# Editing a minibinder against LipL21

The target was the Leptospira lipoprotein LipL21.

Target sequence: MIKKVIVIALSAALLTYCGANTAQKDATSVGDGGWSFEGWGGPPEQRNDGKTPRDTNPKDYYYMKFASRASAKAVAKKSLAMMQSTCREASRLQGASDVVKKMVGETVESASGVSDGEATASVIVGTSAGIVKGVGVYECKATGPGSDPNDVSKDNWEECQCVIYAKFPGGRDALVAKAQEIGK

Starting binder: SDAEPFRSPAEIFRAYSRELERKFSPLYDELLGVDDEDDYDRQLEEIDRRLDRIIEEAEKRFERAIARRLRR

Predicted starting complex, target first:
Amino acid sequence: MIKKVIVIALSAALLTYCGANTAQKDATSVGDGGWSFEGWGGPPEQRNDGKTPRDTNPKDYYYMKFASRASAKAVAKKSLAMMQSTCREASRLQGASDVVKKMVGETVESASGVSDGEATASVIVGTSAGIVKGVGVYECKATGPGSDPNDVSKDNWEECQCVIYAKFPGGRDALVAKAQEIGK
Amino acid sequence: SDAEPFRSPAEIFRAYSRELERKFSPLYDELLGVDDEDDYDRQLEEIDRRLDRIIEEAEKRFERAIARRLRR
């Protein structure tokens, strides 16, 4: 029955993502009328944790959220470091798998003025390869059974929720413009 | 399948995305098998290098296929 609780907890965590931390109130006004860790544009502030860029243009970034599991071997050994590393990497692989269709595909398909053609497809494929290689992890939290977001001592890294990012300089508009370079 | 005609940018893009997803699945299985407490960081780095190779090979494959069609 533990598995049913895990699925419910993951869904609830995603639904309650808005505004849990204090910085959200200060950061939301510029972000086009809403706070979101998913899609183009990110939080106005980034954590200074040495893992993500601190002074970035938020419009350059695309964010996705994933619930993931640590490797079964890491869990069986009860190795905290392995559980954290494998769960984080599992999320990054899911992001790399999804970013092409979500970030690039949806942006290009929604744009006007993009020509149908194999030359356009070649540019998009080449652009996507660079984006996928640059996918990174913004933040992960333990979400395994018994985890408490207010008490790190209860973290259970058998499961995690991670926010991952991809970058394209100039953001959505620049990606669209690159797809619109017709006849080159 | 691996071979298909491309009629539009959307179709090429979906085929490219599906190819990456299909090729990434074995890496996810390897990740689940990571088991060496003294070497797991190196194992994860190797998975990352294979990810990069998959991306590069898929890019080249699709660009060559597109180039052949443009010549006709």

Every structure and every effect on binding described here was computed, not measured.

## F6L and L44K

In the starting binder, loop residue Phe6 grazed the target's Glu118, while Leu44 on helix 2 rested against its Ser85 and Glu89. With F6L and L44K, the mutant was a far poorer predicted binder and was dropped. It could not be placed reliably on the target, so no contacts were available to explain why.

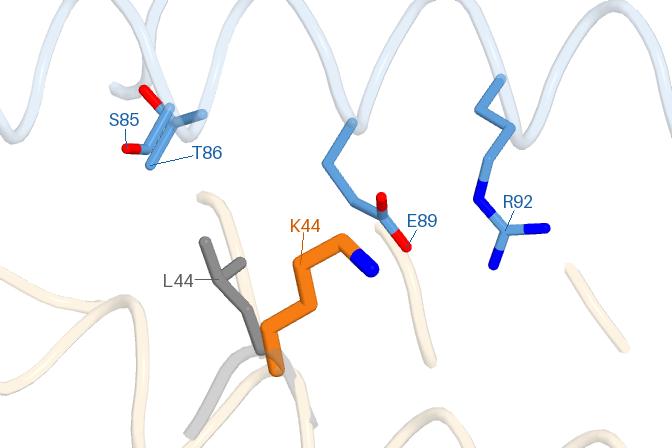
L44K laid onto the parent's pose, with the old side chain gray, the new one orange, and target Ser85, Thr86, Glu89 and Arg92 blue. Dashes in these pictures mark polar contacts in a single prediction; the discussion ignores those that don't recur across predictions.

## Y16F, L32W and Y40F

On binder helix 1, Tyr16 touched target Val100, Val125 and Ser128, and Leu32 brushed Ser71 and Ala72. On helix 2, Tyr40 met target Ala81, Met82 and Ser85. Editing all three gave a better predicted binder, which became the parent.

Phe16 now lay against target Val125, Ser128 and Ala129, Trp32 settled onto Ser71, and Phe40 kept the tyrosine's partners. Shedding hydroxyls may have suited two largely nonpolar patches, though no edit was tested alone.

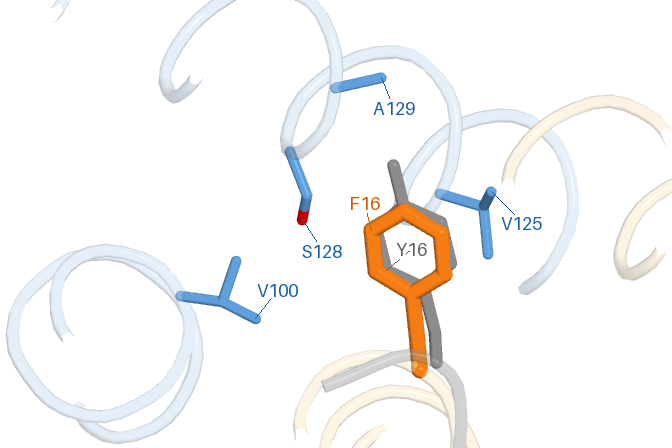
Y16F beside target Val100, Val125, Ser128 and Ala129.

## R14N, W32D and E37R

The parent's Arg14 formed a salt bridge with target Glu109, and its Trp32 leaned on Ser71. Its Glu37 hydrogen-bonded to target Ser79 and touched Met82. This mutant came out a poorer predicted binder, so the parent stayed.

Asp32 found backbone hydrogen bonds with target Ala72 and Lys73, but Asn14 lost the salt bridge and Arg37 only skimmed Met82. Those losses plausibly outweighed the gains.

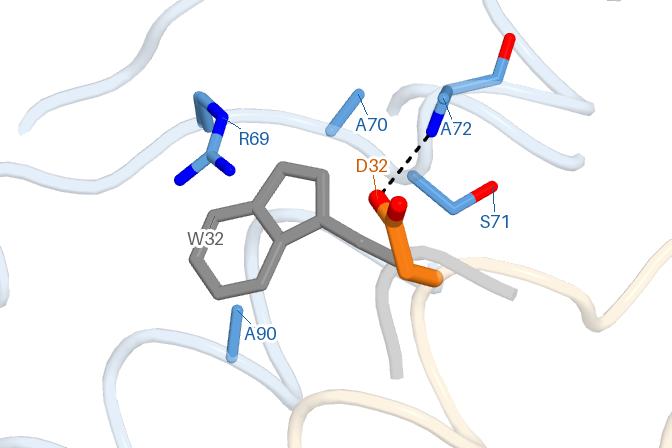
W32D beside target Arg69, Ala70, Ser71 and Ala72.

## D36E and F62L

Asp36, in the loop between the binder's helices, scarcely reached target Met82, while Phe62 on helix 2 sat against Val125. These conservative-looking edits produced a far poorer predicted binder and were discarded.

Glu36 grazed target Lys73, and Leu62 still met Val125. The binder's Tyr28, Val34 and Asp35 lost contacts, perhaps reflecting a disturbed loop, but that hardly explained so large a drop.

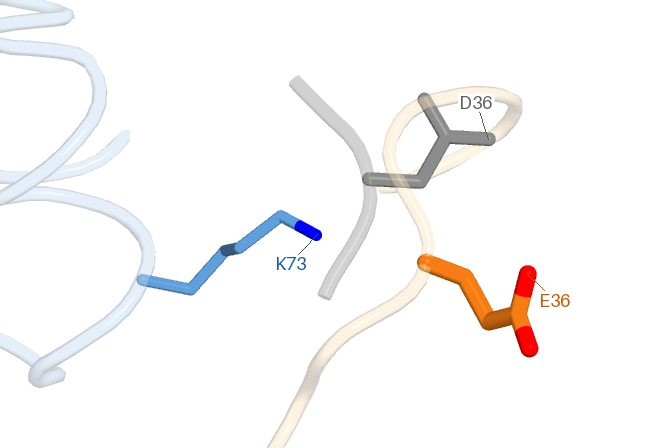
D36E near target Lys73, with the parent laid onto the new pose.

## F6R, L27Y and E37R

In the parent, Phe6 touched target Ala121, Leu27 touched Leu93, and Glu37 engaged Ser79 and Met82. The mutant was a much poorer predicted binder and went no further. No trustworthy pose emerged, so the effects of added positive charge and a bulkier residue 27 could not be separated.

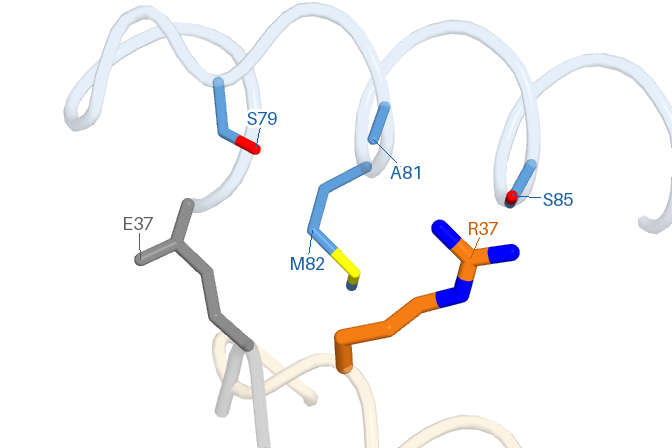
E37R with target Ser79, Ala81, Met82 and Ser85.

## P9I, E21R and W32A

Along binder helix 1, Pro9 rested on target Thr120 and Ile124, Glu21 paired with Lys101, and Trp32 met Ser71. Predicted binding was essentially unchanged, and the parent was retained.

Ile9 additionally reached target Val108 and Asp116, and Arg21 paired with Asp98. Ala32 made only glancing contacts, and binder Arg14 lost its salt bridge, so gains and losses may have cancelled.

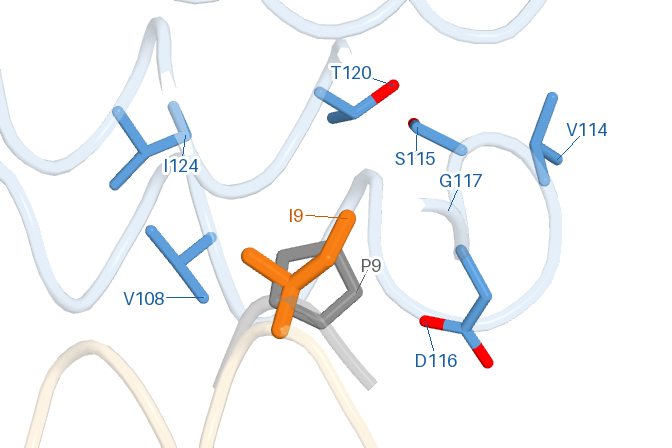
P9I among target Val108, Asp116, Thr120 and Ile124.

## P9Q and E37A

This mutant replaced binder Pro9, which lay on target Thr120 and Ile124, and binder Glu37, the partner of Ser79 and Met82. It proved a far poorer predicted binder and was set aside.

Gln9 touched target Asp116 instead, and Ala37 merely brushed Lys77. A polar glutamine may have been ill suited to the surface around target Ile124, although the contacts lost at binder position 37 could also have mattered.

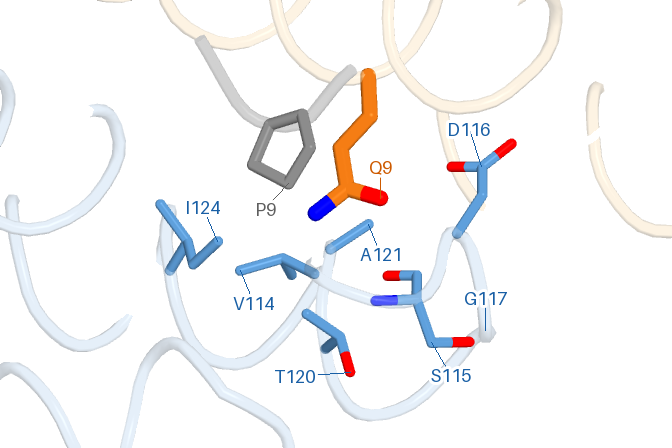
P9Q near target Asp116, Thr120 and Ile124, with the parent laid onto the new pose.

## S17E and F40M

Binder Ser17 sat against target Val100, and Phe40 covered the target's Ala81, Met82 and Ser85. The result was a poorer predicted binder, leaving the parent in place.

Met40 kept the same neighbours, whereas Glu17 left target Val100 and just reached Ser97. Binder Arg14 also lost its salt bridge. Either a charge beside valine or the loss of a rigid ring might have been responsible.

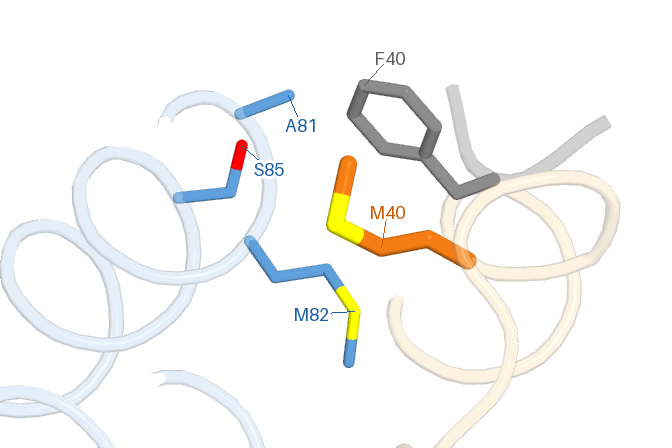
F40M against target Ala81, Met82 and Ser85.

## I12K and F16H

One turn apart on binder helix 1, Ile12 contacted target Ala121, and Phe16 contacted Val125, Ser128 and Ala129. Replacing both made a far poorer predicted binder, which was not kept.

The binder shifted, with Lys12 only grazing target Gly117 and His16 finding no lasting partner. Burying polar groups means stripping away their water, and this largely nonpolar surface probably offered little in return.

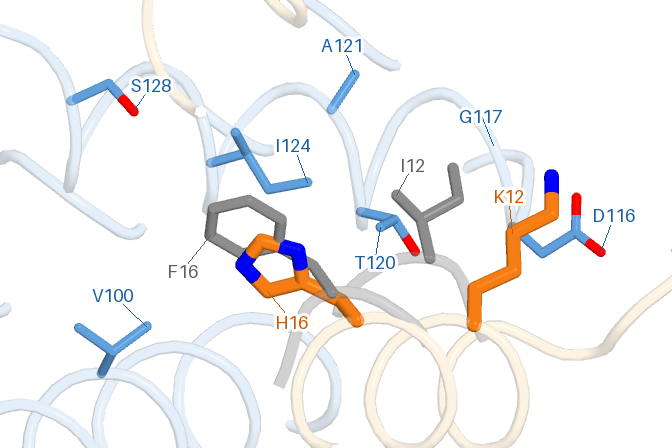
F16H and I12K with target Val100, Gly117, Ala121, Ile124 and Ser128.

## I55V and E63Q

On binder helix 2, Ile55 nestled against target Ala129, Val132 and Lys133, while Glu63 hardly reached Ser122. This mutant was a better predicted binder and took over as the parent.

The smaller Val55 retained those partners, and Gln63 hydrogen-bonded to both the side chain and backbone of target Ser122. An amide can donate hydrogen bonds where a carboxylate cannot, which may have helped, though valine could have shared the credit.

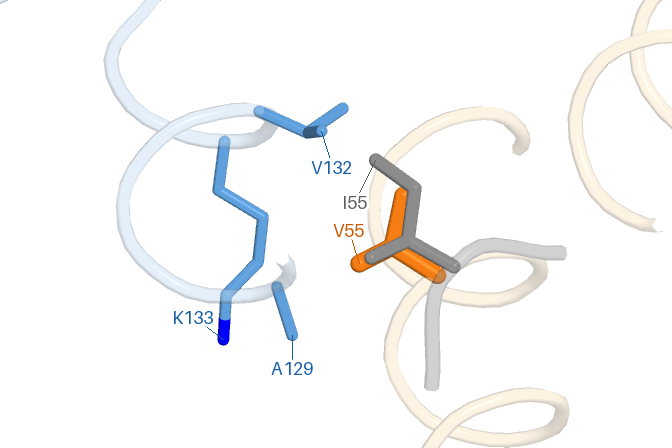
I55V against target Ala129, Val132 and Lys133.

## P9V and W32G

The parent's Pro9 now touched target Asp116, Thr120 and Ile124, and its Trp32 still met Ser71. The mutant was a comparable predicted binder, and neither edit was carried forward.

Val9 lay on target Thr120, Ala121 and Ile124, while Gly32 made only faint contact. Position 9 again seemed to accept a branched nonpolar side chain, and the tryptophan appeared dispensable.

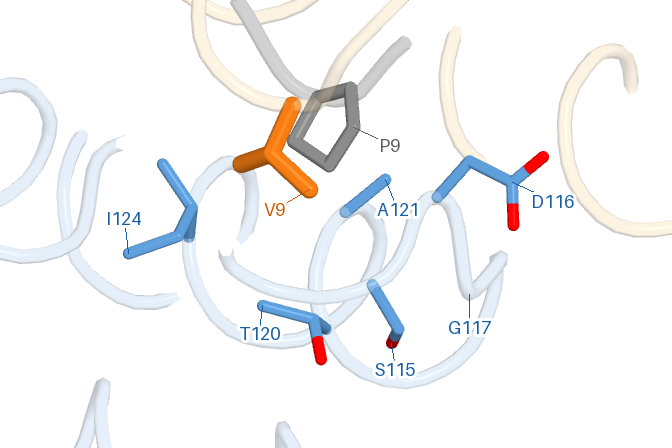
P9V among target Asp116, Thr120, Ala121 and Ile124.

## L31M and I47E

Binder Leu31 fitted against target Thr86, Glu89 and Ala90, and binder Ile47 lightly touched that same glutamate. Together the edits yielded a poorer predicted binder, so the parent stood.

Met31 held only target Glu89, and Glu47 had no stable contact. Leucine's branched shape may have filled the site better, and the new carboxylate may have been repelled by Glu89.

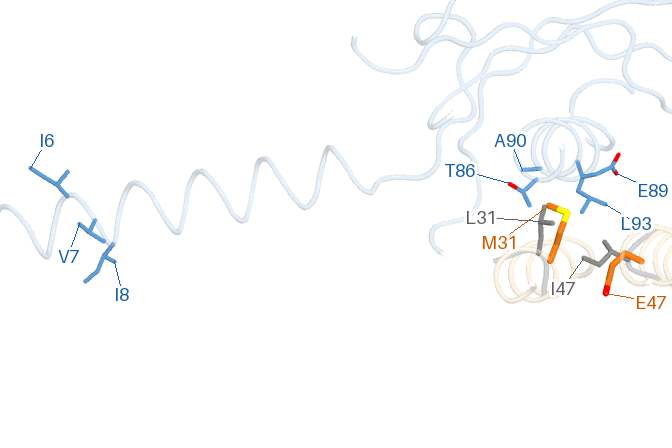
L31M and I47E near target Thr86, Glu89, Ala90 and Leu93.

## P5T and Y28A

Pro5, in the binder's opening loop, had no consistent partner. Tyr28 on helix 1 lay on target Leu93 and Gln94 and hydrogen-bonded to the latter's backbone. The mutant emerged as a better predicted binder, and both edits passed into the parent.

Thr5 remained unengaged, and Ala28 touched only target Gln94. Elsewhere, binder Pro9, Phe13 and Leu31 gained target Ala121, Ser128 and Leu93, respectively, although other contacts disappeared. Removing the bulky ring perhaps let helix 1 settle differently.

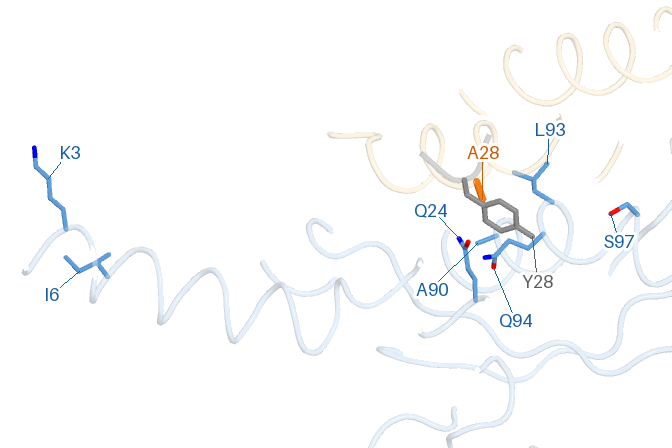
Y28A near target Ala90, Leu93, Gln94 and Ser97.

## A10K, I12G and L51A

The binder's Ala10 skimmed target Val108 and Glu109, its Ile12 rested on Ala121, and its Leu51 brushed Leu93 and Lys133. This combination was a far poorer predicted binder and was rejected.

Lys10 made fuller contact with target Val108 and Glu109, and Ala51 stayed marginal, but Gly12 lost Ala121. Glycine may have both removed nonpolar packing and loosened the helix.

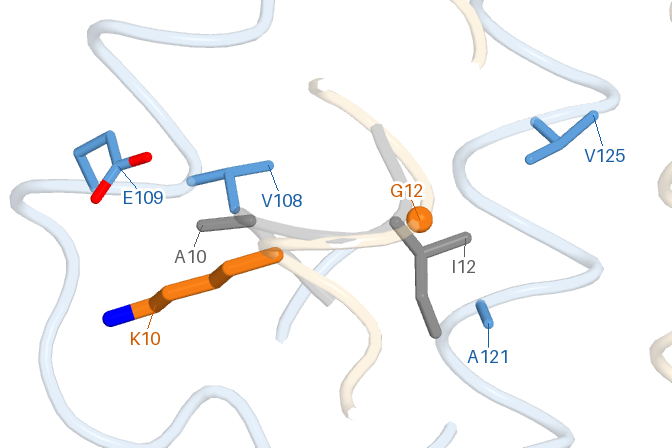
A10K and I12G with target Val108, Glu109, Ala121 and Val125.

## E37P and D52L

Glu37, at the start of binder helix 2, now touched only target Met82, and Asp52 lay against the target's Lys133. Predicted binding stayed about level, and the parent remained.

Pro37 and Leu52 kept the same partners, suggesting that neither charge was essential here. Proline is also often tolerated in a helix's first turn.

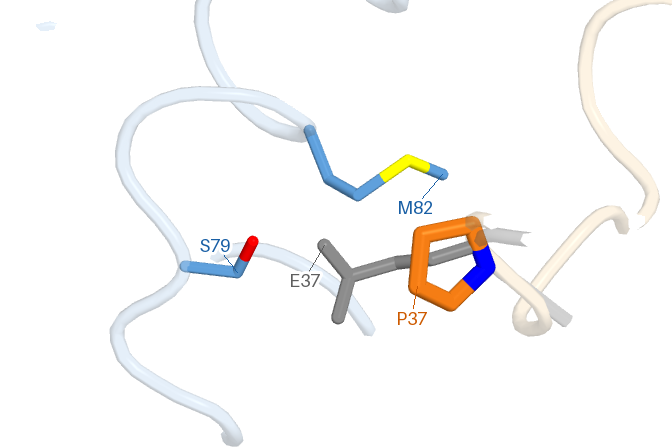
E37P beside target Ser79 and Met82.

## F40H and V55I

Binder Phe40 contacted target Met82 and Ser85, while Val55 contacted the target's Ala129, Val132 and Lys133. The mutant was a poorer predicted binder and was not adopted.

His40 lost target Ser85, whereas Ile55 kept valine's partners. The more polar ring may have fitted less well, but restoring isoleucine could also have undone part of the earlier gain.

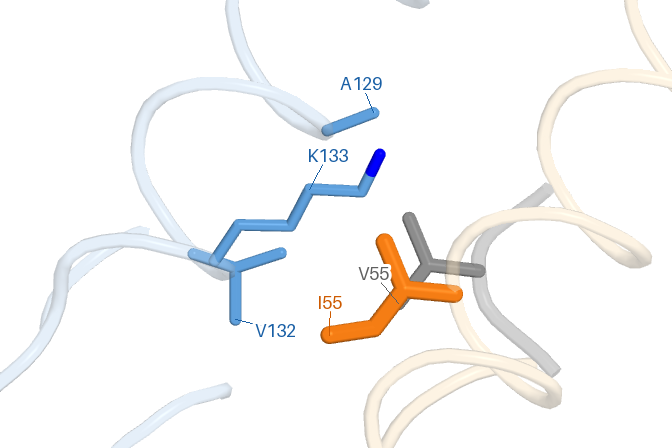
V55I against target Ala129, Val132 and Lys133.

## Y16F, L32W, Y40F, I55V, E63Q, P5T and Y28A together

The best design was the last parent, which carried these seven edits. It was a far better predicted binder than the starting design, with a confidently modelled interface.

Final binder: SDAETFRSPAEIFRAFSRELERKFSPLADELWGVDDEDDFDRQLEEIDRRLDRIVEEAEKRFQRAIARRLRR

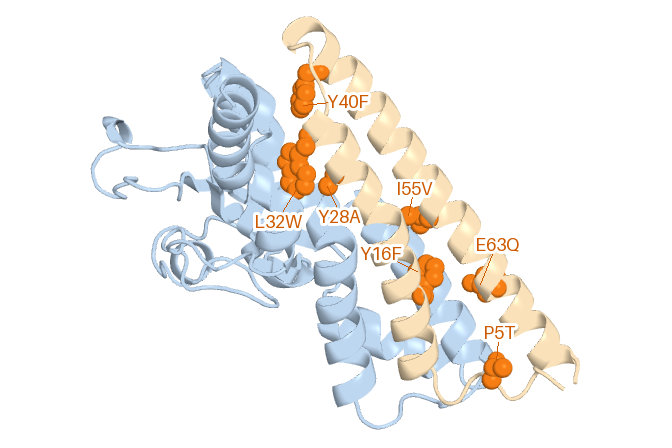
The final complex, with the target pale blue, the binder pale orange, and side chains that differ from the start as orange spheres.

So what did LipL21 want from a binder? The predictions favored a nonpolar face on helix 1: proline, valine or isoleucine at position 9, Ile12 on target Ala121, Phe16 on Val125 and Ala129, and Leu31 near Ala90 and Leu93. Binder Phe13 and Phe24 completed that face but were never edited. Alanine sufficed at position 28, and position 32 did not seem to need bulk.

On helix 2, they favored Phe40 against target Met82, a compact Val55 against Val132, and the amide of Gln63 beside Ser122. Binder Arg14, Asp48, Glu56 and Arg69 supplied salt bridges to target Glu109, Arg92, Lys133 and Glu118, respectively.

The predictions disfavored mutants carrying polar replacements at binder positions 9, 12, 16, 44 or 47, glycine at 12, arginine at 37, or histidine or methionine at 40. Because edits always came in groups, each of these preferences remained an inference.